Researcher: The target is a polyketide cyclase/dehydrase from Halorhodospira, with this sequence: MGSTLSPGTGATQGRRCGLIDHGGTVQRPALEVGLDTSAAPQRLWEVLIDTHQWPVWGPSVREVVSADRYIGAGSTGWVVVIGVGVRVGFRITAFEPGRRWCWSVARLPATGHRVDPLPGGGGRVVFELPRWAFAYTPVCRAACRRIVRMAQEE

The starting minibinder is: NILDKVINEIRKIVPDPKDAELMIKMVKGFLAKVEKKAAEAGPTEKAKKEEKKEIAAAGLLAQ

This is the structural model for those sequences.
């Protein structure tokens, strides 16, 4: 009879995508924008990591170019966003398979993206952003609705 | 005229005018910080100020 050692005990808290890391760092609580669905967590995850789907659910993203259609740790590429005519680089800065990823765009820490499984089945998609970027929450909410719709239609 | 382009696009993707104006205020504040940092870094960084603002706007608007 083996004992089970629970992973995650002592897990680091306070690490957040989207926080600007600079000298004299101020750690602030992240804002979260989420939406629950009966869709499987795996389906939400597949939509989040498929760069071909980013312009479909991301209202501010017009184009993505990457060697990795499905992102992983350290994936890089280029995006074109609304209102800006040049391509800028992105890098995946955190990647937890099936659970969470964060990125930076133009070397600016950007949003985090997470899937939480729900009790009784289904999942929750969550965008993480720094509190100073609270005005971005309507865009994140629209993205959540689109992601859920896409996950339900697979 | 990057700021004007960004303002116009924000108004298209954020239907509620109050939400759009809050987002515009956030972008203006962020770009002002980029300008200040470039000015403090000296004349060569000052010459690249507009390019830095364009790149910073892209990073801020991406998800």

Every structure and outcome here comes from a prediction model, with nothing measured experimentally.

What does E9→Y do in the binder's first helix?

Modeller: Predicted affinity decreases. The glutamate rests against target I82 and G83, whereas the tyrosine candidate cannot be placed reliably. The ring may be too bulky for that loop. The starting design remains the current lead.

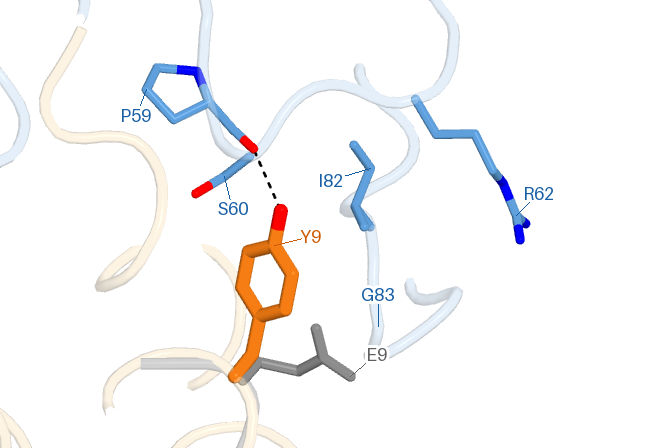
E9→Y near target I82 and G83, with the old side chain gray, the new one orange and target residues blue. Only one of the repeated predictions is pictured each time, with dashes for its possible hydrogen bonds; a bond that most other predictions lack is treated as absent in the text.

Researcher: And A62→R, in the binder's C-terminal tail?

Modeller: It is a far poorer predicted binder. Alanine lies against target W103 and V105, and arginine leaves the binding mode uncertain. Burying a charge among such nonpolar side chains is probably costly.

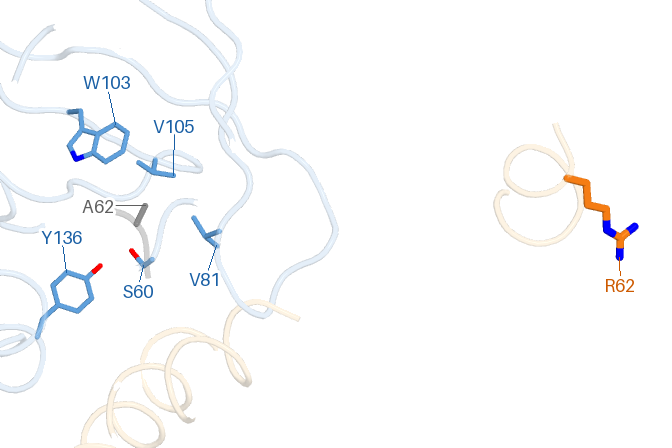
A62→R overlaid on the earlier pose, with target W103 and V105.

Researcher: How does A57→R fare in the third helix?

Modeller: It underperforms badly in silico. Alanine only grazes target V84, and no dependable complex emerges with arginine. So light a contact explains little, though a long, charged side chain may not fit there.

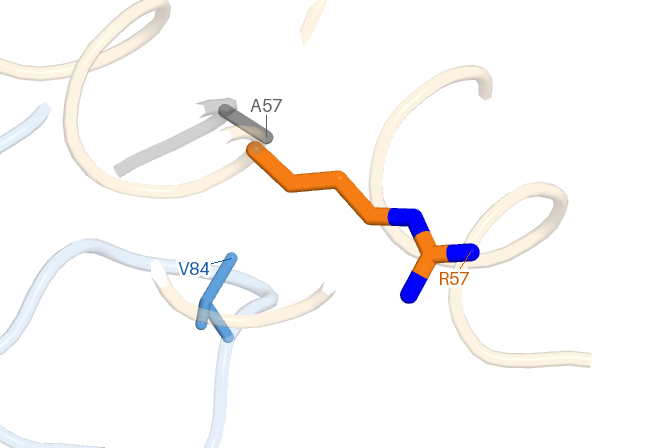
A57→R beside target V84.

Researcher: What about L60→N, at the end of that helix?

Modeller: That is predicted to diminish binding sharply. Leucine nestles against target L108 and W132, while the asparagine candidate has no clear placement. A shorter, polar amide is likely a poor partner for those hydrophobic residues.

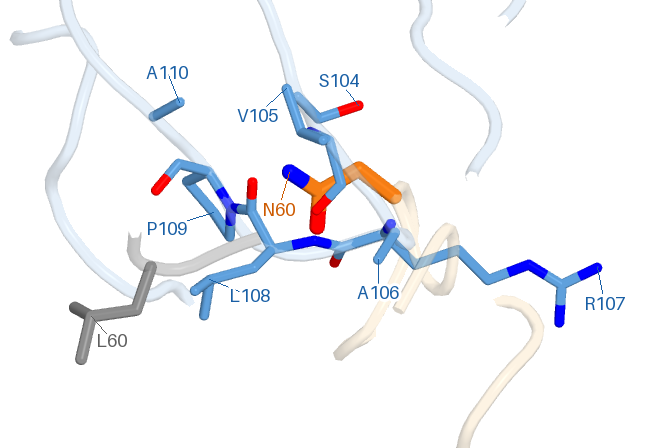
L60→N overlaid on the earlier pose, near target V105, L108 and P109.

Researcher: What happens with D19→M in the second helix?

Modeller: Predicted affinity falls. Aspartate touches target P138, and with methionine the arrangement becomes uncertain. The contact doesn't explain this, since a nonpolar side chain would ordinarily suit a neighbouring proline.

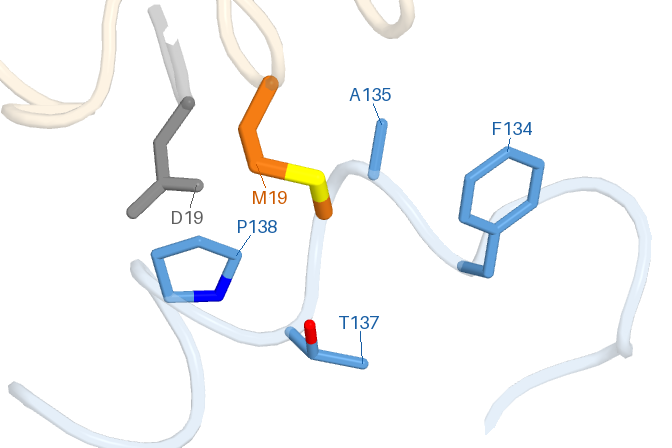
D19→M near target F134 and P138.

Researcher: Back in the third helix, what does A57→K give?

Modeller: A much poorer predicted binder. Alanine's faint contact with target V84 gives way to an unresolved pose. Lysine and arginine are both long and positive, so size, charge or both could be responsible.

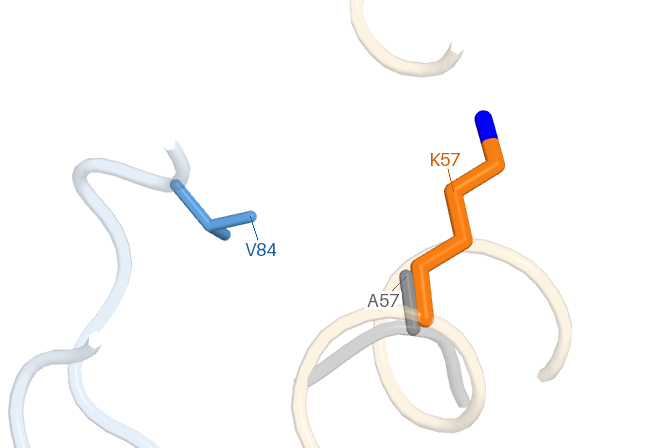
A57→K beside target V84.

Researcher: How about K5→P, early in the first helix?

Modeller: It underperforms in silico. Lysine leans on target G83, but the proline candidate docks unreliably. Proline lacks the backbone NH that a helix uses for hydrogen bonding, so it may distort this segment.

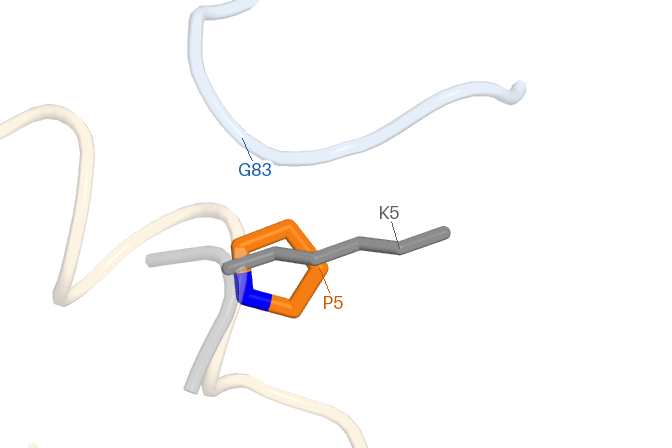
K5→P overlaid on the earlier pose, beside target G83.

Researcher: And L61→K, in the tail?

Modeller: Predicted affinity decreases steeply. Leucine contacts target V81, and its backbone hydrogen-bonds to target S60 and Y136. Lysine yields no trustworthy pose. It could in principle make the same backbone bonds, which points to the charged side chain as the problem. The current lead is still the starting design.

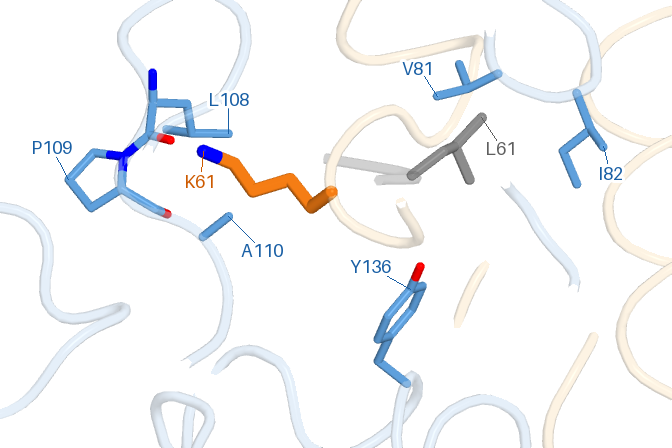
L61→K overlaid on the earlier pose, near target V81 and Y136.

Researcher: What does M26→Q do in the second helix?

Modeller: Predicted binding is essentially unchanged. Methionine lies against target A133, A135 and Y136. Glutamine keeps both alanines, loses the tyrosine and hydrogen-bonds to the backbone of target W132 and A135.

The binder also shifts. Its E54 reaches target V88, A106 and the G89 backbone, while its L60 leaves target W132 and its L61 loses the bond to target S60. Gains and losses seem to cancel, and the change is not kept.

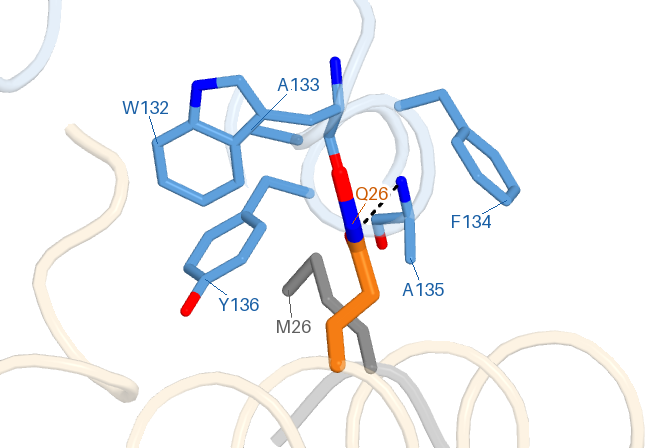
M26→Q with target W132, A133, A135 and Y136.

Researcher: What comes of A62→F in the tail?

Modeller: It is predicted to boost binding greatly. Where alanine meets target W103 and V105, phenylalanine meets V105, A110, W132 and Y136. The ring plausibly fills a hydrophobic, partly aromatic space, offering bulk without arginine's charge.

The pose moves too. Binder L22 gains target A135, and binder E54 gains target V88 and a hydrogen bond to the G89 backbone. Binder L60 loses target W132, and binder L61 loses its bond to target S60. This candidate becomes the current lead.

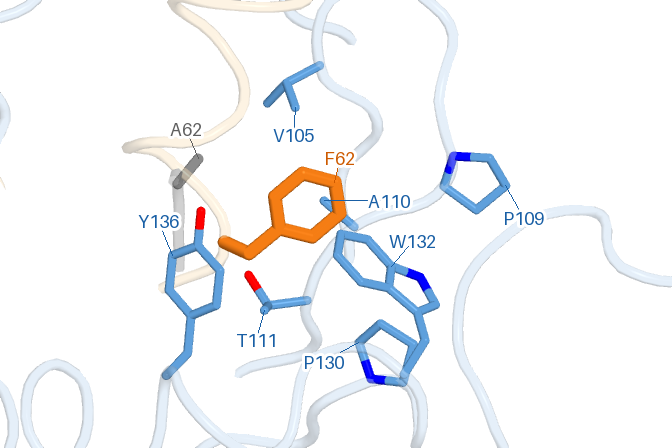
A62→F with target V105, A110, W132 and Y136, the old binder overlaid on the new pose.

Researcher: On that background, what about E9→V in the first helix?

Modeller: Predicted affinity increases. Valine touches the same target residues as glutamate, I82 and G83, although binder Q63 loses a backbone hydrogen bond to target W103. A compact, nonpolar side chain probably suits the isoleucine better than a charge or a large tyrosine ring. The current lead now carries A62→F/E9→V.

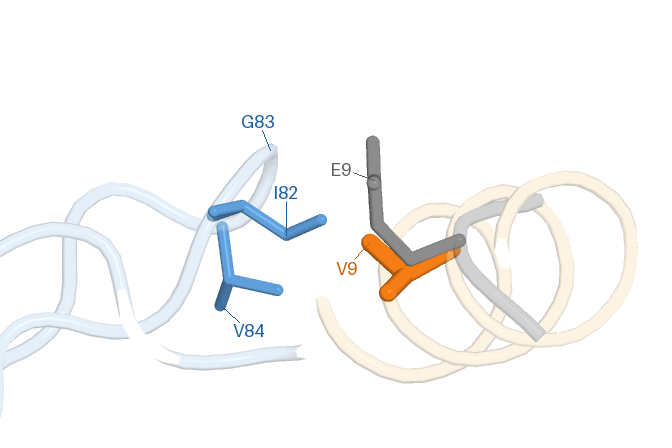
E9→V beside target I82, G83 and V84.

Researcher: How does F62→V in the tail compare?

Modeller: It is a poorer predicted binder. Phenylalanine sits against target A110, W132 and Y136, while valine moves to V79 and W103. In the shifted pose, binder I55 reaches target A106, and the backbones of binder L60 and L61 bond to target Y136 and S60, respectively. However, binder E54 loses target V88, G89 and A106. Being hydrophobic is apparently not enough at position 62, and the larger ring stays.

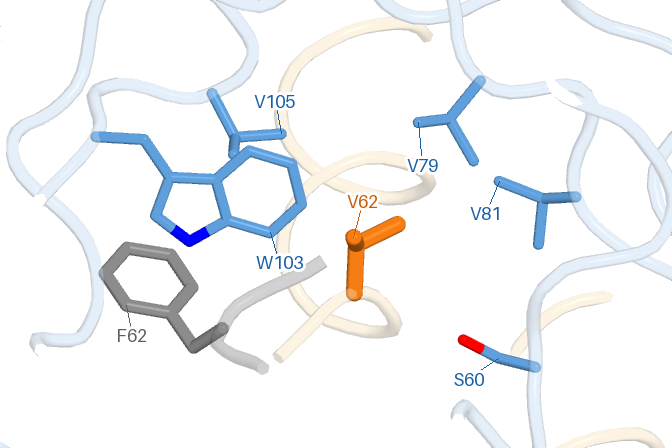
F62→V with target V79 and W103, the old binder overlaid on the new pose.

Researcher: And E54→I, in the third helix?

Modeller: It performs about equally in silico. Glutamate contacts target V88 and A106 and hydrogen-bonds to the G89 backbone. Isoleucine retains only V88, and binder I2 loses target V84. Either that hydrogen bond contributes little or nonpolar contact compensates. The current lead keeps glutamate.

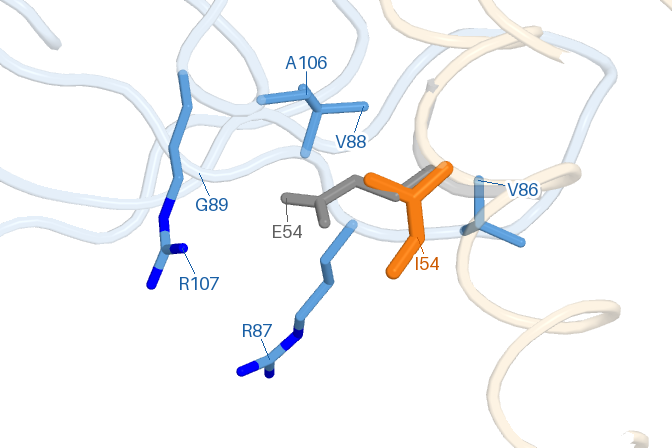
E54→I with target V88, G89 and A106.

Researcher: What does G59→L do, further along that helix?

Modeller: The change is predicted to diminish binding. Glycine's backbone hydrogen-bonds to target Y136, whereas leucine's bonds to target S60 and its side chain meets V81. Binder A58 takes over the Y136 bond, and binder A56 and L60 gain target V86 and V79, respectively. Meanwhile, binder I13, F30 and E54 lose target V139, W132 and V88, in that order. The added bulk seems to push this segment out of register, so glycine stays.

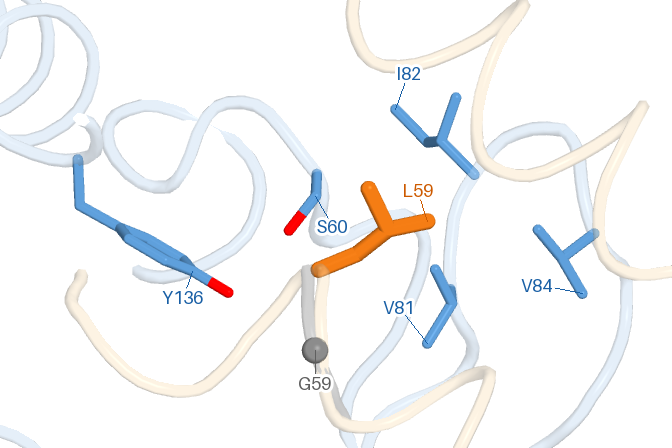
G59→L with target S60, V81 and Y136.

Researcher: What about its neighbour, with A58→E?

Modeller: Predicted affinity drops heavily. Alanine tucks against target V105, and the glutamate candidate cannot be positioned with confidence. A larger, charged group is probably hard to accommodate against that valine.

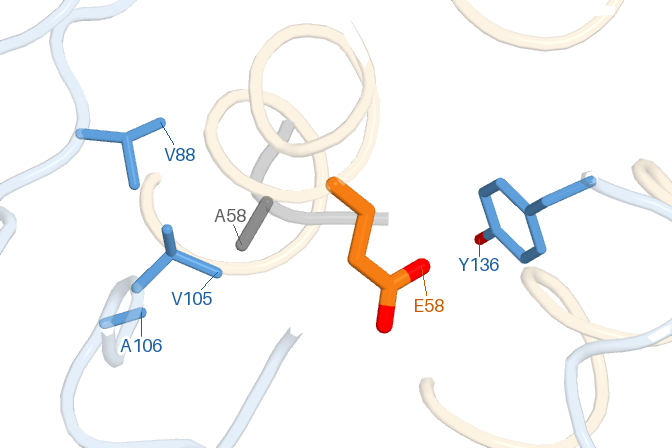
A58→E overlaid on the earlier pose, near target V88 and V105.

Researcher: And L61→R, in the tail?

Modeller: It underperforms by a wide margin in silico. In the current lead, leucine is surrounded by target V79, V81, V88, W103 and V105. Arginine gives no credible complex, echoing lysine and suggesting that this hydrophobic pocket disfavors positive charge.

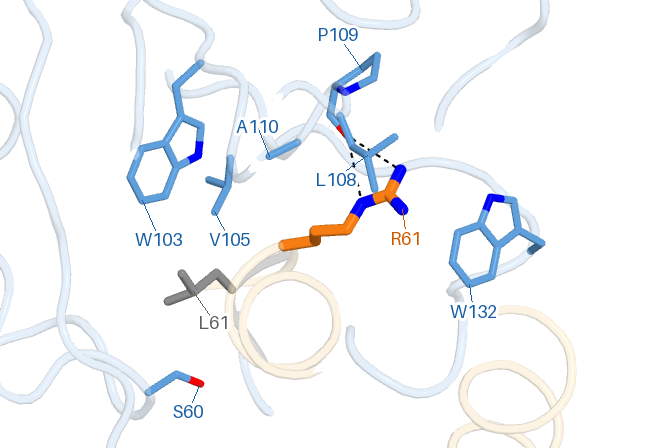
L61→R near target W103, V105 and L108.

Researcher: Which design comes out best overall?

Modeller: The one carrying A62→F/E9→V, a far better predicted binder than the start, with a confidently modelled interface: NILDKVINVIRKIVPDPKDAELMIKMVKGFLAKVEKKAAEAGPTEKAKKEEKKEIAAAGLLFQ

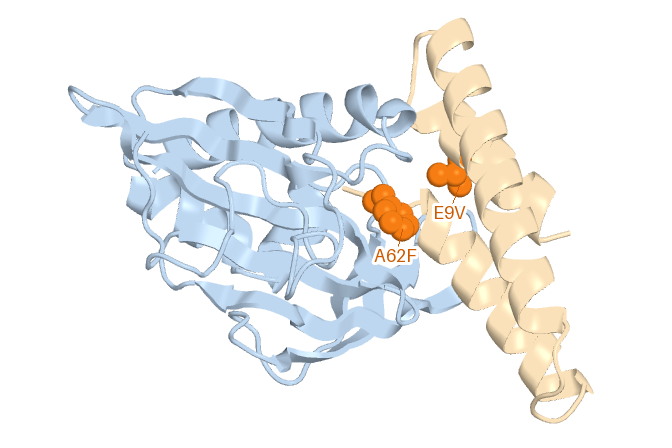
The final complex, with the target pale blue, the binder pale orange and the changed side chains as orange spheres.

Researcher: What does this target want from a binder?

Modeller: The predictions favor a hydrophobic anchor at the binder's C-terminus. That means an aromatic ring at 62 against target A110, W132 and Y136, leucine at 61 among the target's valines and W103, and leucine at 60, which ends up beside target V81. Just before these, they favor small residues: alanine at 57 and 58, and glycine at 59.

In the first helix, a compact nonpolar residue at 9 suits target I82. The second helix covers target W132 to V139, with aspartate preferred to methionine at 19. Binder positions 26 and 54 each tolerate both the polar and the nonpolar residue tried.

The predictions argue against long, charged side chains at 57, 58, 61 and 62, asparagine at 60, bulk at 9 or 59, and proline at 5.